# Substitutions in a minibinder against a DUF4178 domain-containing protein

The target is a DUF4178 domain-containing protein from Desulfobacterales.

Target sequence: MGWREFFGIRKKDRRQDVGTPAKGPAAQVTDLTLSDIKVGYLLDHDMKTWEVTAYHYYDWGDGGNLTHEWQLNSADDTLYLEKTSDDETEWSVSRPIPFKRLGAGVRNHILEKEDPPDEIEFEDRIYHLNEFGGGKFFKDGKGPGREFLVWDYEDESGECFLSIQQWDEEDFEASVGHWVEAYQFTNILPRM

Starting binder sequence: MMRRFERDGEVFLEFDDWEDFRREFRELFRLFFEARRNGNSRELYAFTDRDGKMFRWYRLIIR

This is the structural model for those sequences.
């Protein structure tokens, strides 16, 4: 029993049941879902074909709620697809941005106040601080994991987000992204 | 309000107010990087309140 149940967090059964309706040896390959992707797989999204080139996960220390992350590469672009299965499965895509694009004020605010600004304007969008904390990042899905701090921002609509990660005192990363639905990814093909 | 408790040998901090958590998080930020600078690691489980939304849990490693 995890601490999440102790605090009254409603835990959704996210177990991916293997008893899909289309179960069958030949049909299993043709019935791939977005949750089934692995390094080497191909899929279509946003009018492009992407290859899954890496897999990582984040452990938030809550006894089993992981964020899974797949790096997707096309001929000219990189995209990070993330899945969190807390109460229900949620999908997002994000792109790294150079941290200095947020302005020197953001970095100085964090270093001097140990806290980022309440609001960040980036590319004509205002983001408000929504969540923050820390976790461990497991590159290629294996340990020992790298600890980091994170501040997550949302825009007014709640559809777009901006994240700041701090991996060490002077080591910042940033990204922007938005929520997506699994059906927006099609033609999932396994590695041959 | 912050509550402190132990479960299965781990220390947990529970907050029912976002501003209280943010204020304590600044202190944890400081301790986290002090420990890293000195070659130490710490483990601490911290999370935000549950008011009307999915409860989020954030883990900080402070020993």
């Amino acid at each position: 029993m995890g601490w999440r149940e102790f605090f009254g967090i409603r835990k959704k059964d996210r177990r991916q049941d293997v008893g899909t309706p289309a179960k069958g040896p030949a049909a299993q390959v043709t019935d791939l879902t977005l949750s089934d992707i692995k390094v080497g797989y191909l899929l279509d999204h946003d009018m492009k074909t992407w290859e899954v080139t890496a897999y990582h996960y984040y452990d938030w220390g809550d006894g089993g709620n992981l964020t899974h992350e797949w790096q997707l590469n096309s001929a000219d672009d990189t995209l990070y697809l993330e899945k969190t299965s807390d109460d229900e499965t949620e999908w997002s895509v994000s792109r790294p941005i150079p941290f200095k694009r947020l302005g020197a004020g953001v970095r100085n605010h964090i270093l001097e106040k140990e806290d980022p600004p309440d609001e960040i304007e980036f590319e004509d969008r205002i983001y408000h601080l929504n969540e923050f904390g820390g976790g461990k990042f497991f590159k290629d899905g294996k340990g020992p994991g790298r600890e980091f701090l994170v501040w997550d921002y949302e825009d007014e609509s709640g559809e777009c987000f901006l994240s700041i990660q701090q991996w060490d005192e002077e080591d910042f990363e940033a990204s922007v992204g938005h929520w997506v639905e699994a059906y927006q990814f099609t033609n999932i093909l396994p590695r041959m | 309000m912050m509550r402190r408790f132990e479960r299965d040998g781990e220390v947990f901090l529970e907050f029912d107010d976002w501003e209280d958590f943010r204020r304590e998080f600044r202190e944890l930020f400081r301790l986290f990087f002090e420990a890293r600078r000195n070659g130490n690691s710490r483990e601490l489980y911290a999370f935000t309140d549950r008011d009307g939304k999915m409860f989020r849990w954030y883990r900080l490693i402070i020993r």

All structures and effects on binding are computational predictions, not measurements.

## 1. Arg37→Phe

The binder substitution Arg37→Phe is predicted to destabilize the complex, so the starting design remains the baseline. Arg37, in helix 1, rests against target Glu169 and forms a salt bridge with it. Phenylalanine cannot pair with a carboxylate, which may explain the loss, although the variant's placement is uncertain.

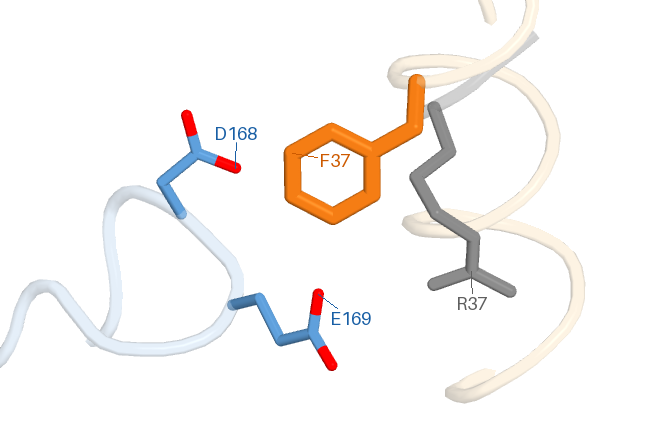
Arg37→Phe beside target Asp168 and Glu169, with the old side chain gray, the new one orange and target residues blue. Only one of the repeated predictions is pictured each time, with dashes for its possible hydrogen bonds; some don't hold up in repeat predictions, and the text doesn't count them.

## 2. Trp57→Tyr

Trp57→Tyr is probably a neutral change for predicted binding and is not kept. In strand 4, Trp57 lies against target Gly61 and Asp62, whereas tyrosine finds no lasting partner. The binder shifts, and its Arg36 loses a salt bridge to target Asp168. These contacts appear dispensable in this setting.

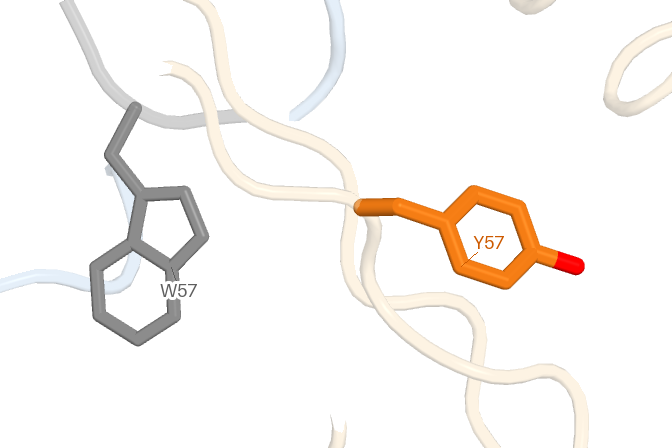
Trp57→Tyr, with the old binder superimposed on the new pose and no target residue near enough to draw.

## 3. Phe12→Leu and Phe21→Ala

Together, Phe12→Leu and Phe21→Ala are predicted to improve binding, and both enter the baseline. In strand 2, leucine gives up the ring's packing against target Trp3 and Phe7. In helix 1, alanine only grazes target Phe132, where Phe21 packed. The binder repositions, bringing its Arg26 against target Glu114. Less bulk may let the helix settle better, but neither substitution can be credited alone.

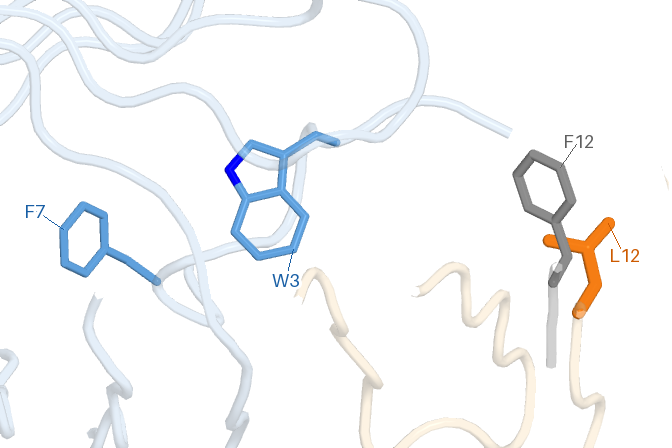
Phe12→Leu with target Trp3 and Phe7.

## 4. Arg26→Phe

In predicted binding, Arg26→Phe makes the binder far inferior to the baseline and is dropped. Arg26, in helix 1, lies along target Glu114 and Asp115, forming a salt bridge with the latter. The variant cannot be placed reliably, but an uncharged ring plausibly suits this acidic loop poorly.

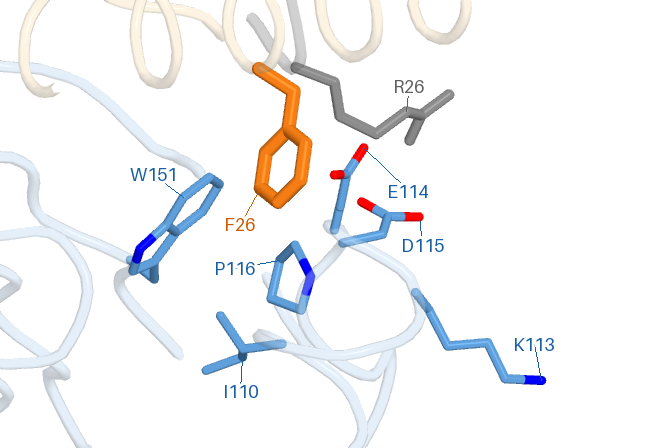
Arg26→Phe near target Glu114, Asp115 and Trp151.

## 5. Arg37→Leu

Arg37→Leu is computed to destabilize the complex greatly, and the baseline stands. Leucine cannot reproduce the salt bridge to target Glu169, and no dependable binding arrangement emerges. Both an aromatic and an aliphatic replacement fare worse here, suggesting that charge matters more than hydrophobic surface.

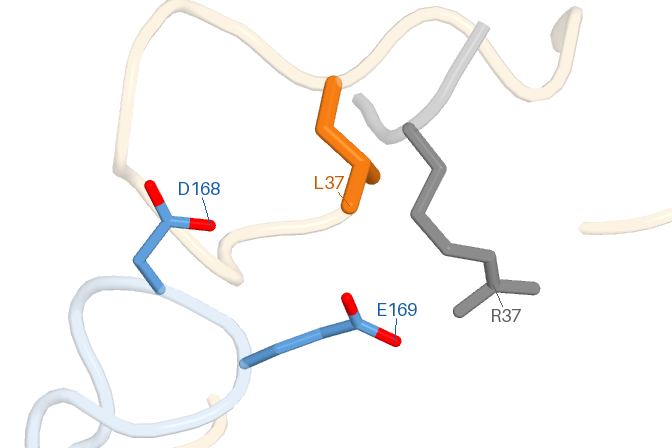
Arg37→Leu, superimposed on the earlier design's pose, beside target Asp168 and Glu169.

## 6. Phe25→Val

Phe25→Val gives a predicted worse binder and is set aside. From helix 1, Phe25 covers target Phe132, Gly133, Leu149 and Trp151; valine reaches only Phe132. The pose changes: binder Arg26 gains contact with target Trp151, while binder Phe29 leaves target Ile110 and Glu114. Valine seems too short to span this hydrophobic patch.

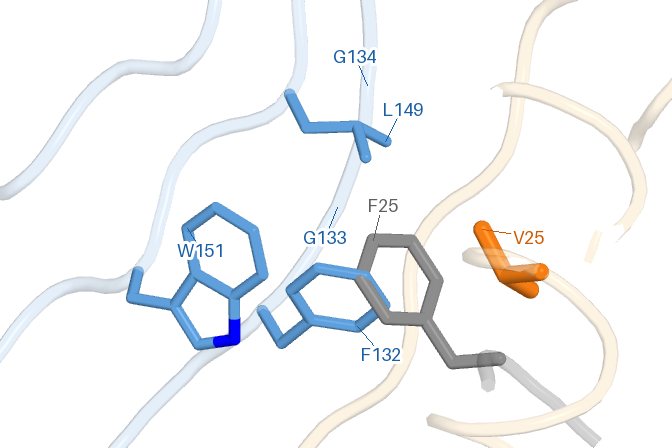
Phe25→Val with target Phe132, Gly133, Leu149 and Trp151.

## 7. Phe29→Arg

Phe29→Arg is expected to improve binding and joins the baseline. Phe29, in helix 1, contacts target Ile110, Glu114, Leu149, Trp151 and Gln166. In a shifted pose, arginine retains packing against Leu149 and Trp151 and hydrogen-bonds to Gln166. Its hydrocarbon stem and polar tip may suit this boundary between hydrophobic and polar surface.

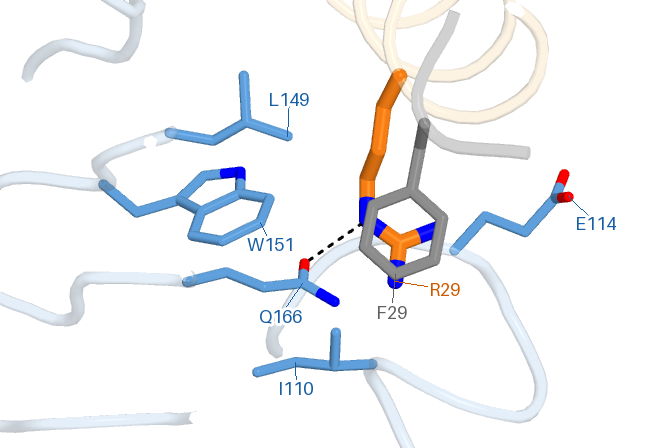
Phe29→Arg among target Ile110, Glu114, Leu149, Trp151 and Gln166.

## 8. Arg7→Glu

Arg7→Glu leaves modelled binding on par with the baseline and is not adopted. Arg7, in strand 1, only brushes target Met1. Glutamate packs against target Trp3 and hydrogen-bonds to it, while binder Leu12 loses contact with target Phe6. An added hydrogen bond need not bring a net gain.

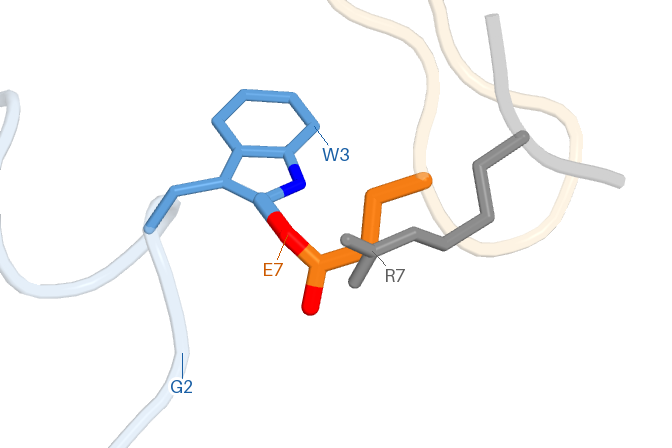
Arg7→Glu near target Gly2 and Trp3, with the old binder superimposed on the new pose.

## 9. Arg42→Leu

Arg42→Leu is predicted to stabilize the complex greatly and is carried forward. At this strand 3 position, either side chain only skims target Glu147. Elsewhere, binder Phe5, Arg7 and Glu10 gain contacts with target Trp3, while binder Ala46 and Thr48 lose backbone hydrogen bonds to target Gly134 and Phe132. These mixed changes do not explain so large a gain.

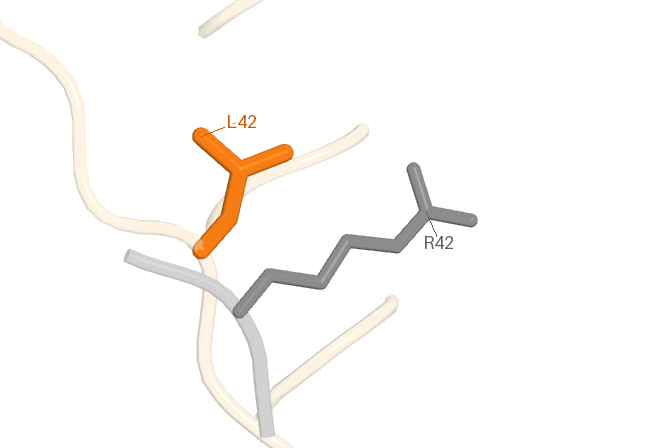
Arg42→Leu, with no target residue close enough to show.

## 10. Phe25→Met

Phe25→Met yields a far worse binder in the prediction, so phenylalanine stays. Like valine, methionine keeps target Phe132 but loses Gly133, Leu149 and Trp151. Since both replacements are hydrophobic, the patch appears to need the broad, flat face of a ring.

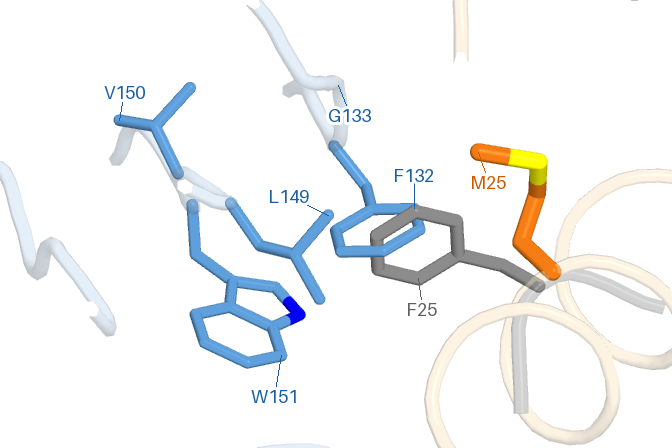
Phe25→Met with target Phe132, Gly133, Leu149 and Trp151.

## 11. Leu12→Trp and Arg22→Tyr

Leu12→Trp and Arg22→Tyr together are expected to impair binding severely, and neither is kept. In the baseline, Leu12 touches target Trp3 and Phe7. Arg22, in helix 1, forms salt bridges with target Asp115 and Asp118, hydrogen-bonds to the Pro116 backbone and lies against Leu129 and Phe132. The variant has no trustworthy pose. Lost charge pairing is a plausible cause, but tryptophan's bulk could also contribute.

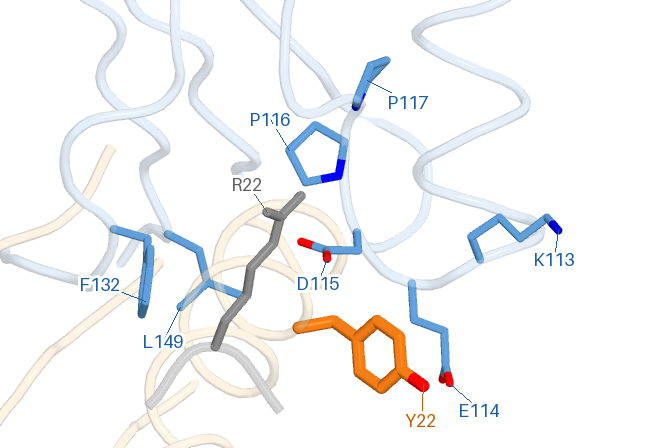
Arg22→Tyr, superimposed on the earlier design's pose, near target Asp115, Pro116 and Phe132.

## 12. Arg56→Tyr

In computed binding, Arg56→Tyr makes the binder superior to the baseline and is adopted. Arg56, in strand 4, forms a salt bridge with target Glu131, packs against Phe132 and hydrogen-bonds to its backbone. Tyrosine makes only glancing contact with Phe132, but binder Trp18 gains a hydrogen bond to the backbone of target Asn130. The benefit may therefore be indirect.

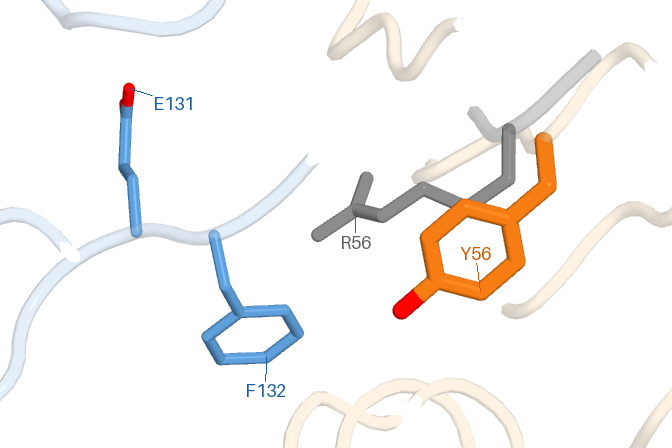
Arg56→Tyr beside target Glu131 and Phe132.

## 13. Phe55→Gln

Phe55→Gln is modelled as destabilizing the complex and is discarded. Neither residue at this strand 4 position consistently touches the target. Among other changes, binder Phe32 leaves target Phe148, while binder Tyr45 gains target Asp59 and Lys136. The contacts offer no clear explanation; perhaps Phe55 supports the binder's own fold.

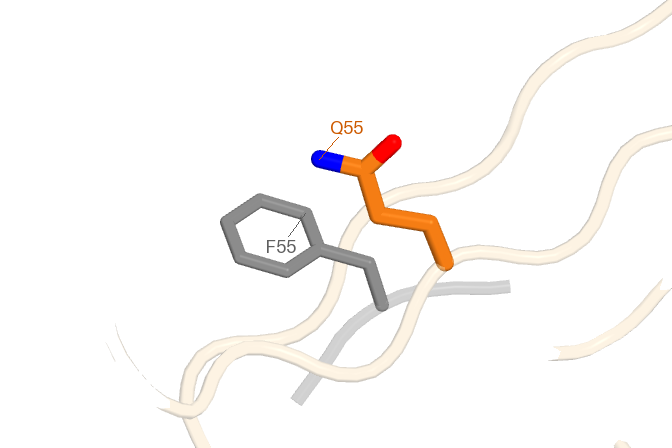
Phe55→Gln, with no target residue within drawing range.

## 14. Leu12→Phe

Leu12→Phe is predicted to be a neutral change, so leucine remains. Leu12 has no persistent target contact in this baseline, and phenylalanine restores packing against target Trp3 and Phe7. The tie hints that Phe21→Ala mattered more in variant 3, although the surrounding sequence now differs.

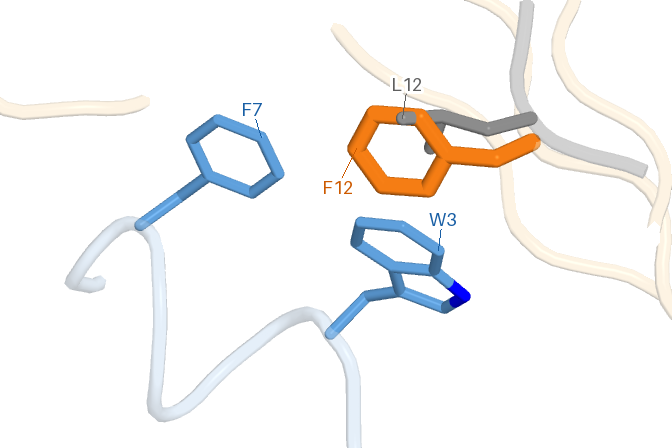
Leu12→Phe with target Trp3 and Phe7.

## 15. Trp57→Glu

Trp57→Glu probably makes no difference to modelled binding, and the baseline is retained. Trp57 now only grazes target Trp3 and Phe7, whereas glutamate rests against Trp3 and forms a salt bridge with target Arg4. With tyrosine also neutral earlier, this position appears tolerant of varied chemistry.

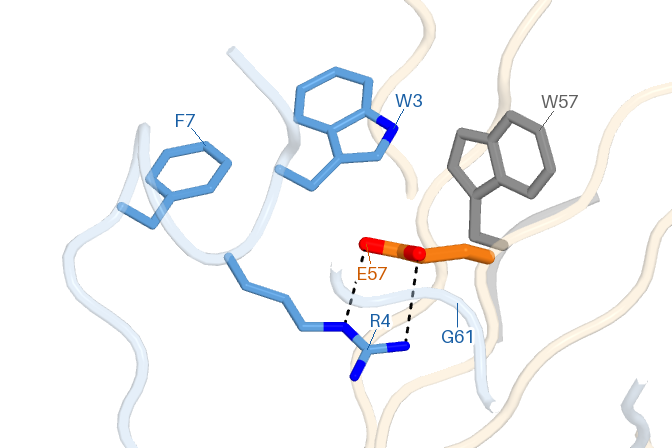
Trp57→Glu near target Trp3, Arg4, Phe7 and Gly61.

## 16. Ala46→Trp

Ala46→Trp is expected to make binding inferior to the baseline's and is not kept. Ala46, in strand 3, sits against target Phe7; tryptophan instead lies on target Glu131, Phe132 and Gly133. The large ring may disturb the fit beside the patch that binder Phe25 already covers.

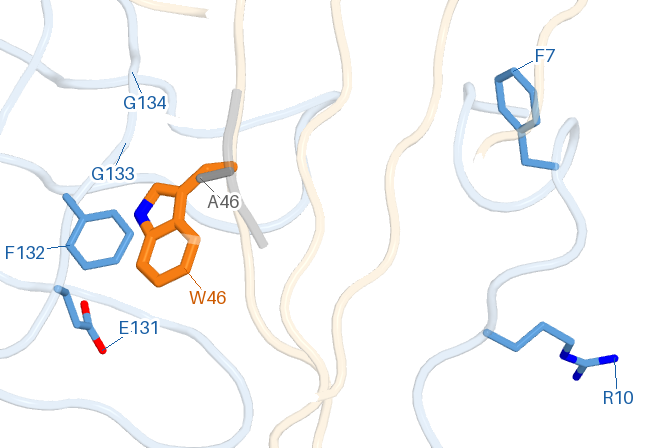
Ala46→Trp among target Phe7, Glu131, Phe132 and Gly133.

## What the target wants from a binder

The best design overall is variant 12, carrying Phe12→Leu, Phe21→Ala, Phe29→Arg, Arg42→Leu and Arg56→Tyr. Its predicted binding is far better than the start's, and its interface is modelled with confidence.

Final binder sequence: MMRRFERDGEVLLEFDDWEDARREFRELRRLFFEARRNGNSLELYAFTDRDGKMFYWYRLIIR

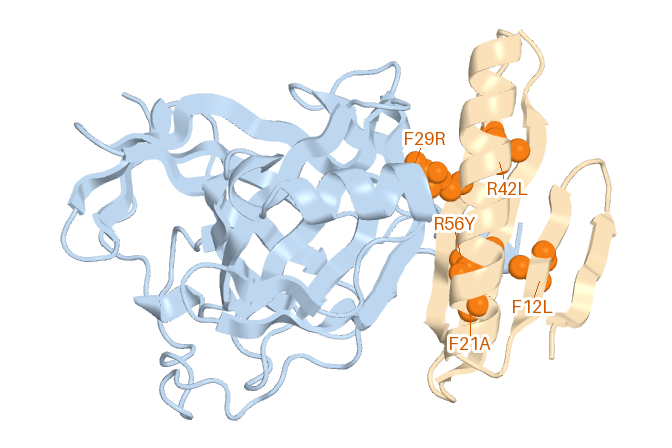
The final complex, with the target pale blue, the binder pale orange and side chains that differ from the start as orange spheres.

The predictions favor a helix 1 with an aromatic center flanked by positive charge. Binder Phe25 covers the patch around target Phe132, Leu149 and Trp151, while Arg29 combines packing with a hydrogen bond at its edge. Binder Arg22, Arg26 and Arg37 pair with the acidic loops bearing target Asp115, Asp118 and Glu169, though Arg22 is never varied alone. Binder Trp18, Phe32 and Phe33 add packing, and Arg30 and Arg36 add salt bridges, all untested by substitution.

In the binder's strands, the predictions favor leucine at 42, a small alanine at 46, phenylalanine at 55 and tyrosine at 56, despite little direct contact. Positions 7, 12 and 57 tolerate the single substitutions tried. The changes they disfavor are hydrophobic replacements for Arg26 or Arg37, nonaromatic side chains at 25, tryptophan at 46 and glutamine at 55.